The binder covers a largely helical surface of a ferritin/DPS domain-containing protein from Nitrospirota, where nonpolar side chains lie among charged ones and beside a stretch of loop.

Target: MKNKEIIDLLNQDLTGEIEAILIYMRNSFVTSQCKPSRTMEEIAKDEMRHAEKLSEMIVDLGGVPSMLHKELDFGQRGVKGYLKKLVSLEKGAIAMYKDHIEKIPDKKIRKLLTHILHEEEEHLEEFTELLKQM

Starting binder, a 65-residue minibinder: MSEDEEFLEEFKKILKALEKVAEEMKKIREKGGGNPSEKSLERAEKLFKKLEKLFSRVQKRVEKK

Structure prediction before any mutation:
């Protein structure tokens, strides 16, 4: 696998992380219930750290960090709708990271993506538990 | 400072500013407001636009090469 192909996969990851930051922060802001709002905000901070690490890795490989433009979907109005959207995003991220970990041979990159994957799995559990309490 | 270092520094600054907006919202909720302020949403939107502008600026530099 060529560096250009690896950089493309990492930029797909970065795009998803930036999307998550924007959606999780906005949904946190419009959510009046304290526990769901705080959870969305704290998890958004994790996504910010993921975006920083991915950008650093892309730069280290000689690539240019990029973000694909797309319209954001925040989910249906209401905490339950927002949480369902966030669960969907975490499931998508988990699938994407698993796929990229299988494709990318570089050990350093796989280690970073595996760490991120584990955090996304934790995020899915947190959002799923909040949904059960609705 | 290299272009790559400038990008990473600016990116981290924008993310830190978003974090501060989130802290402000937390304090408002703790004081019994319980709802997002229009002003806080505007601050977040401006920071989102700064992110888009940052990435657009980097993309344009690459295309000129």
């Amino acid at each position: 696998m060529k560096n250009k192909e690896i950089i493309d996969l990492l930029n797909q990851d970065l795009t998803g992380e930036i999307e998550a930051i924007l959606i999780y922060m906005r949904n946190s802001f419009v959510t009046s219930q304290c526990k769901p709002s705080r959870t969305m905000e704290e998890i958004a901070k994790d996504e910010m750290r993921h975006a920083e690490k991915l950008s650093e890795m892309i730069v280290d490989l000689g690539g240019v960090p990029s973000m694909l433009h797309k319209e954001l979907d925040f989910g249906q109005r209401g905490v339950k709708g927002y949480l369902k959207k966030l669960v969907s995003l975490e499931k998508g991220a988990i699938a994407m990271y698993k796929d990229h970990i299988e494709k990318i041979p570089d050990k350093k990159i796989r280690k970073l993506l595996t760490h991120i994957l584990h955090e996304e799995e934790e995020h899915l559990e947190e959002f799923t538990e909040l949904l059960k309490q609705m | 400072m290299s272009e790559d270092e400038e990008f990473l520094e600016e990116f981290k600054k924008i993310l830190k500013a978003l974090e501060k907006v989130a802290e402000e919202m937390k304090k408002i909720r703790e004081k019994g407001g319980g709802n997002p302020s229009e002003k806080s949403l505007e601050r977040a939107e401006k920071l989102f636009k700064k992110l888009e502008k940052l990435f657009s600026r980097v993309q344009k530099r690459v295309e000129k090469k």

All structures and binding changes here are computed, not measured. Changes always refer to the binder, whose positions 4 to 30 lie in its first helix and 40 to 63 in its second. The starting design is the first lead.

## Step 1

Should the L8Q, K12Y, R29H, F55M variant bind worse than the current lead?

Result: Yes, it is predicted to be far worse and has no reliable pose. In the lead, L8 rests on target S55 and E56, K12 pairs with target E56, R29 hydrogen-bonds to target S37, and F55 lies against target L14, I18 and P65 to M67. Disturbing these together may remove too much support.

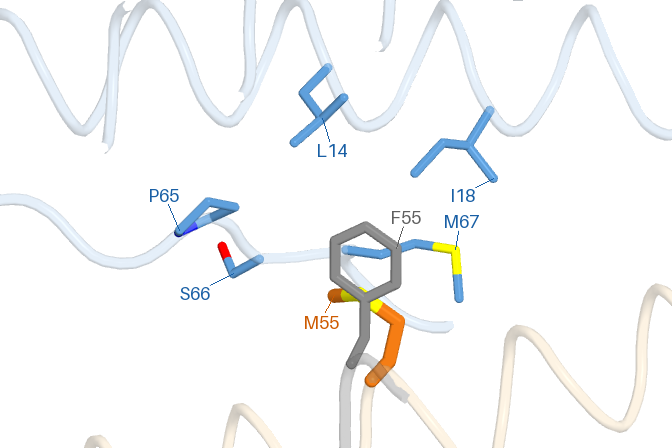
F55M overlaid on the earlier pose near target I18 and M67, with the old side chain gray, the new orange and target residues blue. Here and below, any dashes link polar atoms that lie close in one sampled model; the description keeps to bonds found in a majority of the models.

## Step 2

True or false: F7M, L8K, F11S and K12N together leave binding about the same?

Result: False; predicted binding falls sharply, with no dependable placement. F7 had covered target P65, and F11 target A51 and S55. Losing both rings, L8 and the K12 salt bridge probably unfastens this end of the helix.

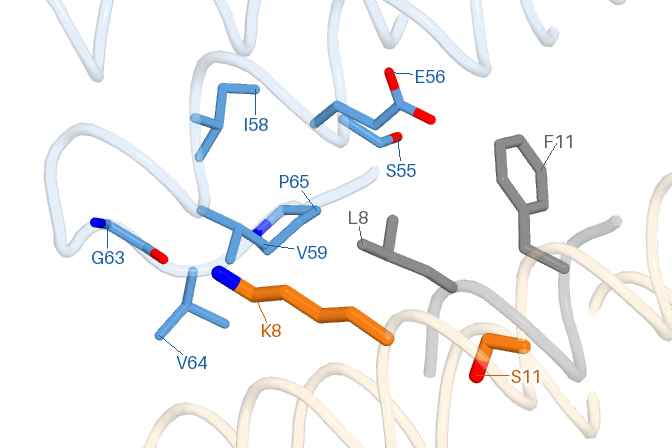
F11S and L8K overlaid on the earlier pose near target S55 and E56.

## Step 3

What follows from L18W, E19D, E52Y and F55I?

Result: Decline, predicted to be large, with the pose uncertain. L18 had nestled against target M25 and M48, where tryptophan may be too bulky. Isoleucine may fit the F55 site poorly, while E19 had met target K45 and E52 only grazed target M67.

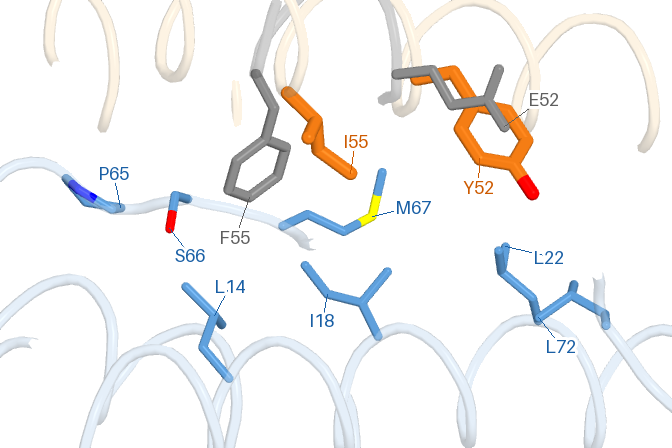
F55I and E52Y overlaid on the earlier pose near target I18 and M67.

## Step 4

Would F11H, L15Y, A22H and V62M weaken binding?

Result: Yes, the prediction is worse, and no pose is trustworthy. The original side chains, all nonpolar, touched target A51, E52, M25 and V64, respectively. Burying polar rings in their place could be costly.

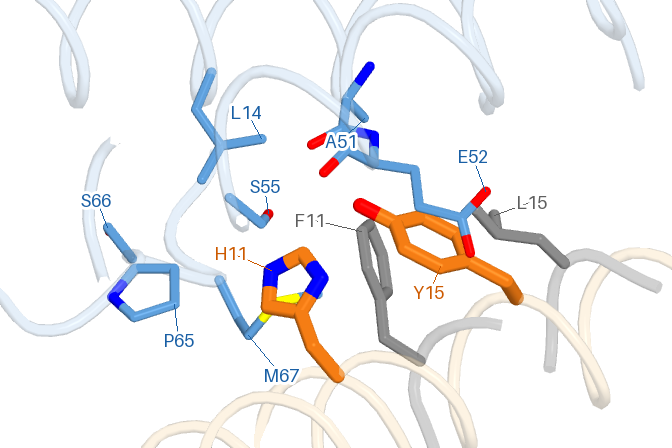
F11H and L15Y near target A51, E52 and S55.

## Step 5

Claim: the F7Q, L18M, M25K, F48Y variant binds about as well as the current lead. True or false?

Result: False; it is modelled as much worse, without a settled pose. Binder M25 had packed against target F29, and F48 against target L22. Adding charge and polarity there and at position 7 plausibly spoils nonpolar packing.

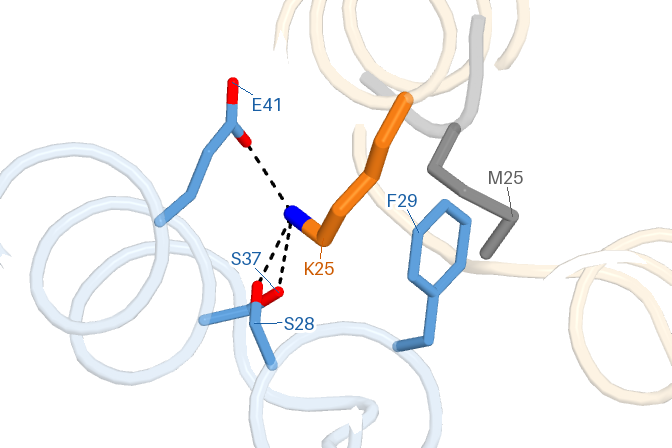
M25K near target F29 and E41.

## Step 6

Which word describes the effect of L8Q, A22L and E63D?

Result: Improvement is predicted, and all three carry forward. L22 keeps alanine's contacts with target M25 and E41 and also reaches target F29 and K45, apparently filling spare room. Q8 preserves leucine's packing while adding hydrogen bonds to target S55. Position 63 has no steady contact either way.

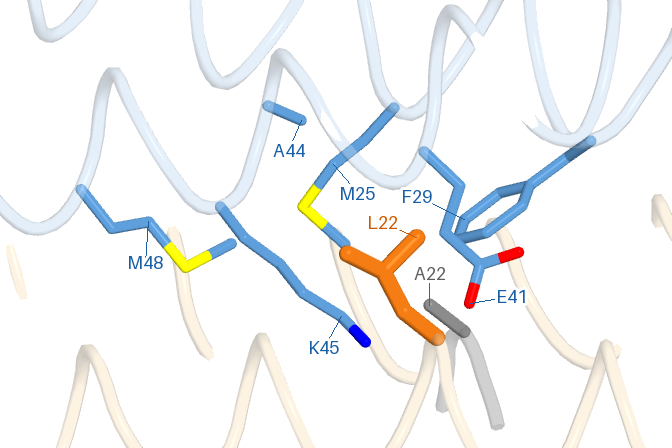
A22L near target M25, F29, E41 and K45.

## Step 7

Should D4P, A44F, E45D and V62I bind worse than the current lead?

Result: No, the variant is expected to bind better and becomes the lead. P4 extends from target V59 to G62 and G63, F44 from target F29 to R26, and I62 from target V64 to M67. Position 45 makes no lasting contact. The pose shifts, bringing F11 onto target L14 and I18, so broader packing may explain the gain.

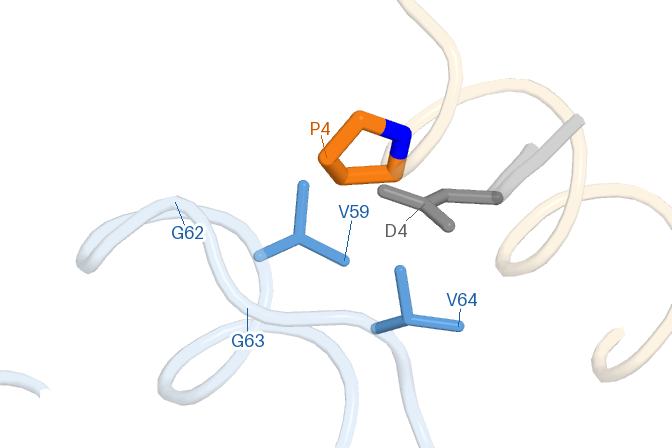
D4P near target V59, G62 and G63, with the old binder overlaid on the new pose.

## Step 8

True or false: F55L with V58G makes little difference?

Result: False; computed binding improves, and both are kept. L55 retains target I18 and M67 but trades target L22 for H69, while G58 nearly lets go of target M67. Binder E10 now meets that methionine, and Q59 hydrogen-bonds to target S66. Smaller side chains may let the target loop sit more comfortably.

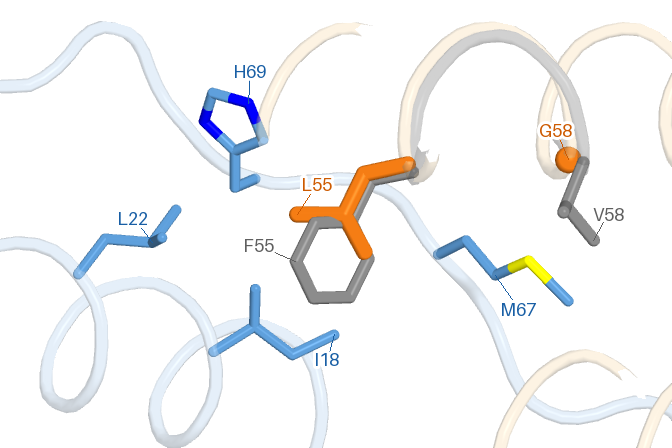
F55L and V58G near target I18, M67 and H69.

## Step 9

How do Q8N and F48A affect binding?

Result: Decline, by prediction. N8 reproduces glutamine's contacts with target S55 and V59. A48 keeps target L22 but gives up target R26, L72 and F74, and F11 loses target L14 and M67. Thinner packing is the likelier cause.

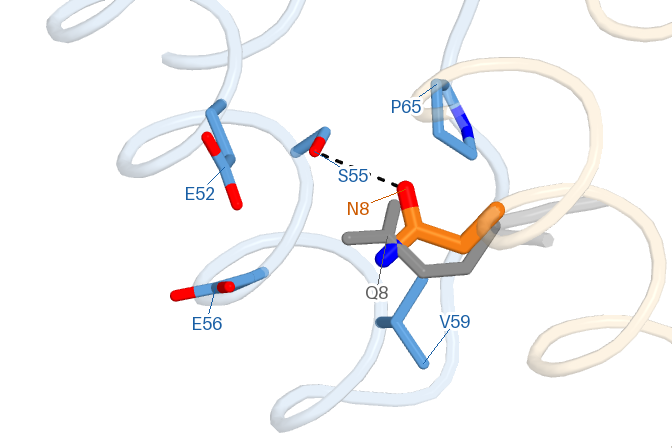
Q8N near target S55 and V59.

## Step 10

Does the K12D, R29A variant fall below the current lead?

Result: Yes, far below in the prediction, with no convincing pose. R29 had hydrogen-bonded to target S37 and the backbone of target F29 and T31, which alanine's side chain cannot do. K12 only brushed target E52 and E56, but aspartate could repel them.

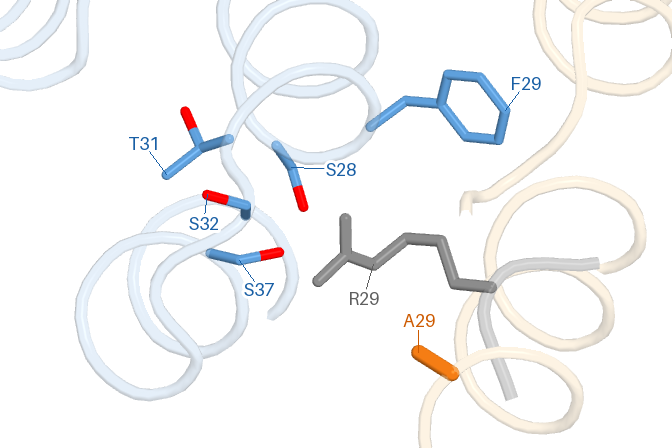
R29A overlaid on the earlier pose near target F29, T31 and S37.

## Step 11

Claim: F11H, L18W, S40F and F44M leave binding unchanged. True or false?

Result: False; a large loss is predicted. F11 had spanned target L14, I18, A51, S55, P65 and M67, whereas H11 holds only the last. W18 adds target L22, F40 still just grazes target F29, and M44 loses target R26. The emptied site around position 11 is a plausible cause.

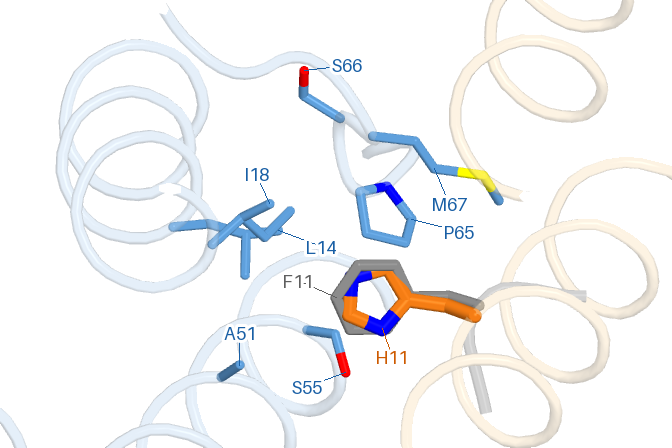
F11H near target L14, I18 and M67.

## Step 12

What verdict sums up S40V with L55M?

Result: Decline, and the computed drop is steep. V40 loses a marginal touch on target F29. M55 exchanges target H69 for S66, while E10 and F11 lose target M67. Methionine may unsettle the packing around this loop, though the contacts hardly explain so large a drop.

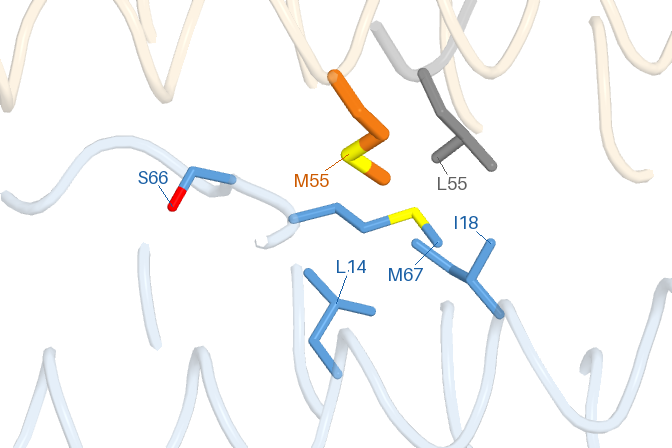
L55M near target I18, S66 and M67, with the old binder overlaid on the new pose.

## Step 13

Should F11Y, K12L, L41M and F44L weaken binding?

Result: Yes, greatly, as modelled. Y11 gains a hydrogen bond to the target S66 backbone but loses target A51. L12 settles on target E52, M41 adds target V30, and L44 leaves target R26. Binder L55 loses target I18 and M67, suggesting that the new bond does not repay disrupted packing.

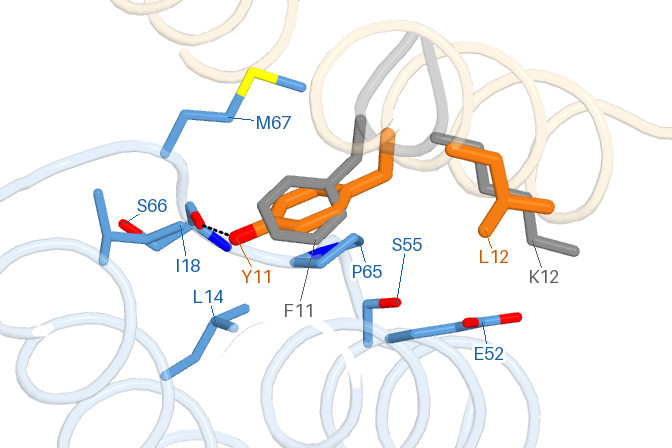
F11Y and K12L near target E52 and S66.

## Step 14

True or false: the M25Y, K26N, I28W variant matches the current lead?

Result: False; it is predicted to bind far worse. Y25 keeps target F29 but loses target M25, and W28 loses isoleucine's hold on target F29. N26, replacing a lysine that skimmed target E41, hydrogen-bonds to target R38. The larger rings seem to suit this patch poorly.

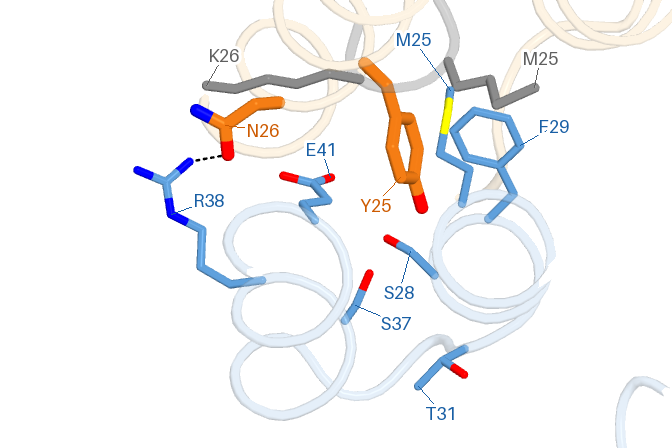
M25Y and K26N near target F29, R38 and E41.

## Step 15

What comes of E10I, K26R and F48L?

Result: Decline is expected. I10 stays on target M67, and R26 forms a salt bridge with target E41. L48 keeps target R26 but releases target L22, L72 and F74, and Q59 loses its bond to target S66. The contacts do not single out a cause.

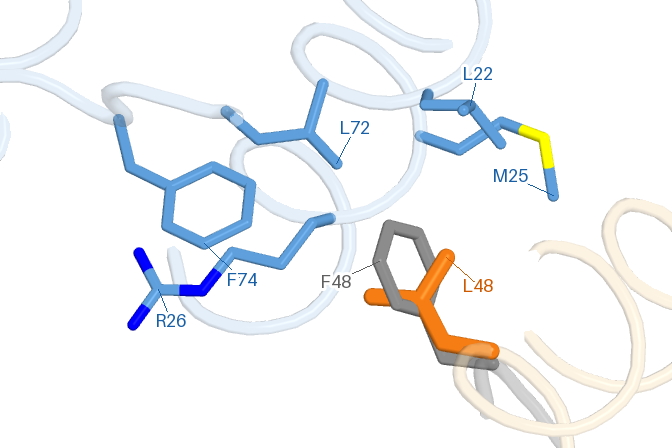
F48L near target L22, R26, L72 and F74.

## Step 16

Would F44M with Q59W bind worse than the current lead?

Result: Yes, much worse by computation. M44 retains target R26 and F29 and adds target M25. Q59 had hydrogen-bonded to target S66 and the backbone of target M67 and L68; W59 instead lies on target V64 and P65, and the pose shifts. Losing that polar anchor probably matters most.

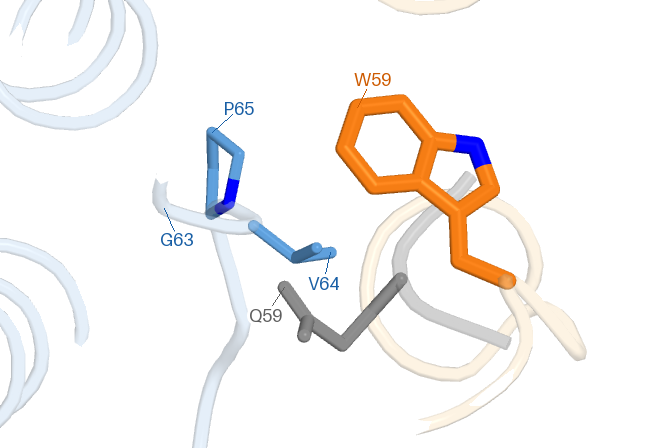
Q59W near target V64 and P65, with the old binder overlaid on the new pose.

## Step 17

Claim: E30D, F44M, F48L and S56D leave binding about equal. True or false?

Result: False; predicted binding improves, and all four are kept. D56 hydrogen-bonds to target H69, where serine had no steady contact. M44 preserves the contacts with target R26 and F29, L48 keeps only target R26, and position 30 stays out of contact. The new bond may help, though it is not tested alone. F44M and F48L also appear in losing variants, so their effects may depend on the accompanying changes.

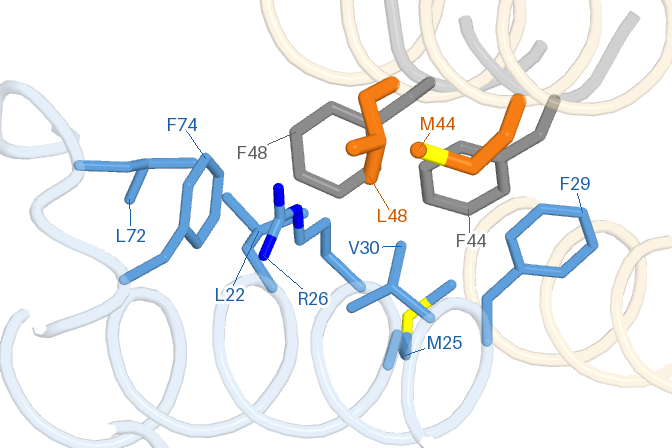
F48L and F44M near target L22, R26 and F29.

## What the target favors

The best design comes from step 17 and also carries the changes of steps 6, 7 and 8, except that methionine replaces F44. It has a confidently modelled interface and is predicted to bind far better than the start.

Final binder: MSEPEEFQEEFKKILKALEKVLEEMKKIRDKGGGNPSEKSLERMDKLLKKLEKLLDRGQKRIDKK

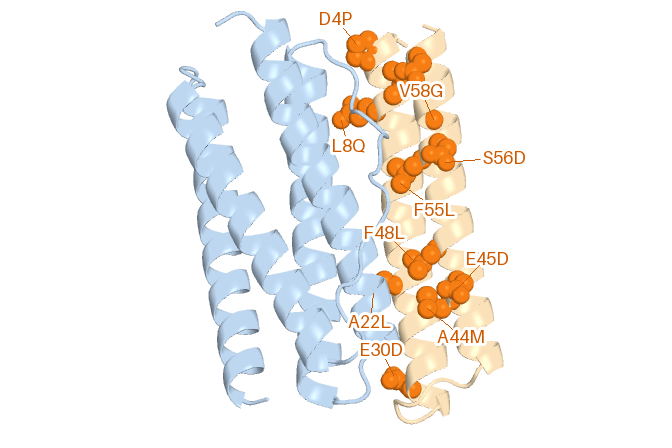
The final complex, with the target pale blue, the binder pale orange and side chains that differ from the start as orange spheres.

The predictions favor a nonpolar core. Binder F11 covers target L14, I18 and M67, with F7, L55 and I62 also surrounding that methionine. Binder L18 and L22 lie against target M48, while binder M25, I28, L41 and M44 gather around target F29.

At the edges, they favor polar side chains that can hydrogen-bond: binder R29 to target S37 and nearby backbone, Q59 to the backbone of target M67 and L68, and D56 to target H69.

The predictions argue against replacing F11 with more polar residues, putting bulky rings at binder positions 18, 25, 28 or 59, and removing R29. Since every step combines changes, these preferences are inferences about individual positions.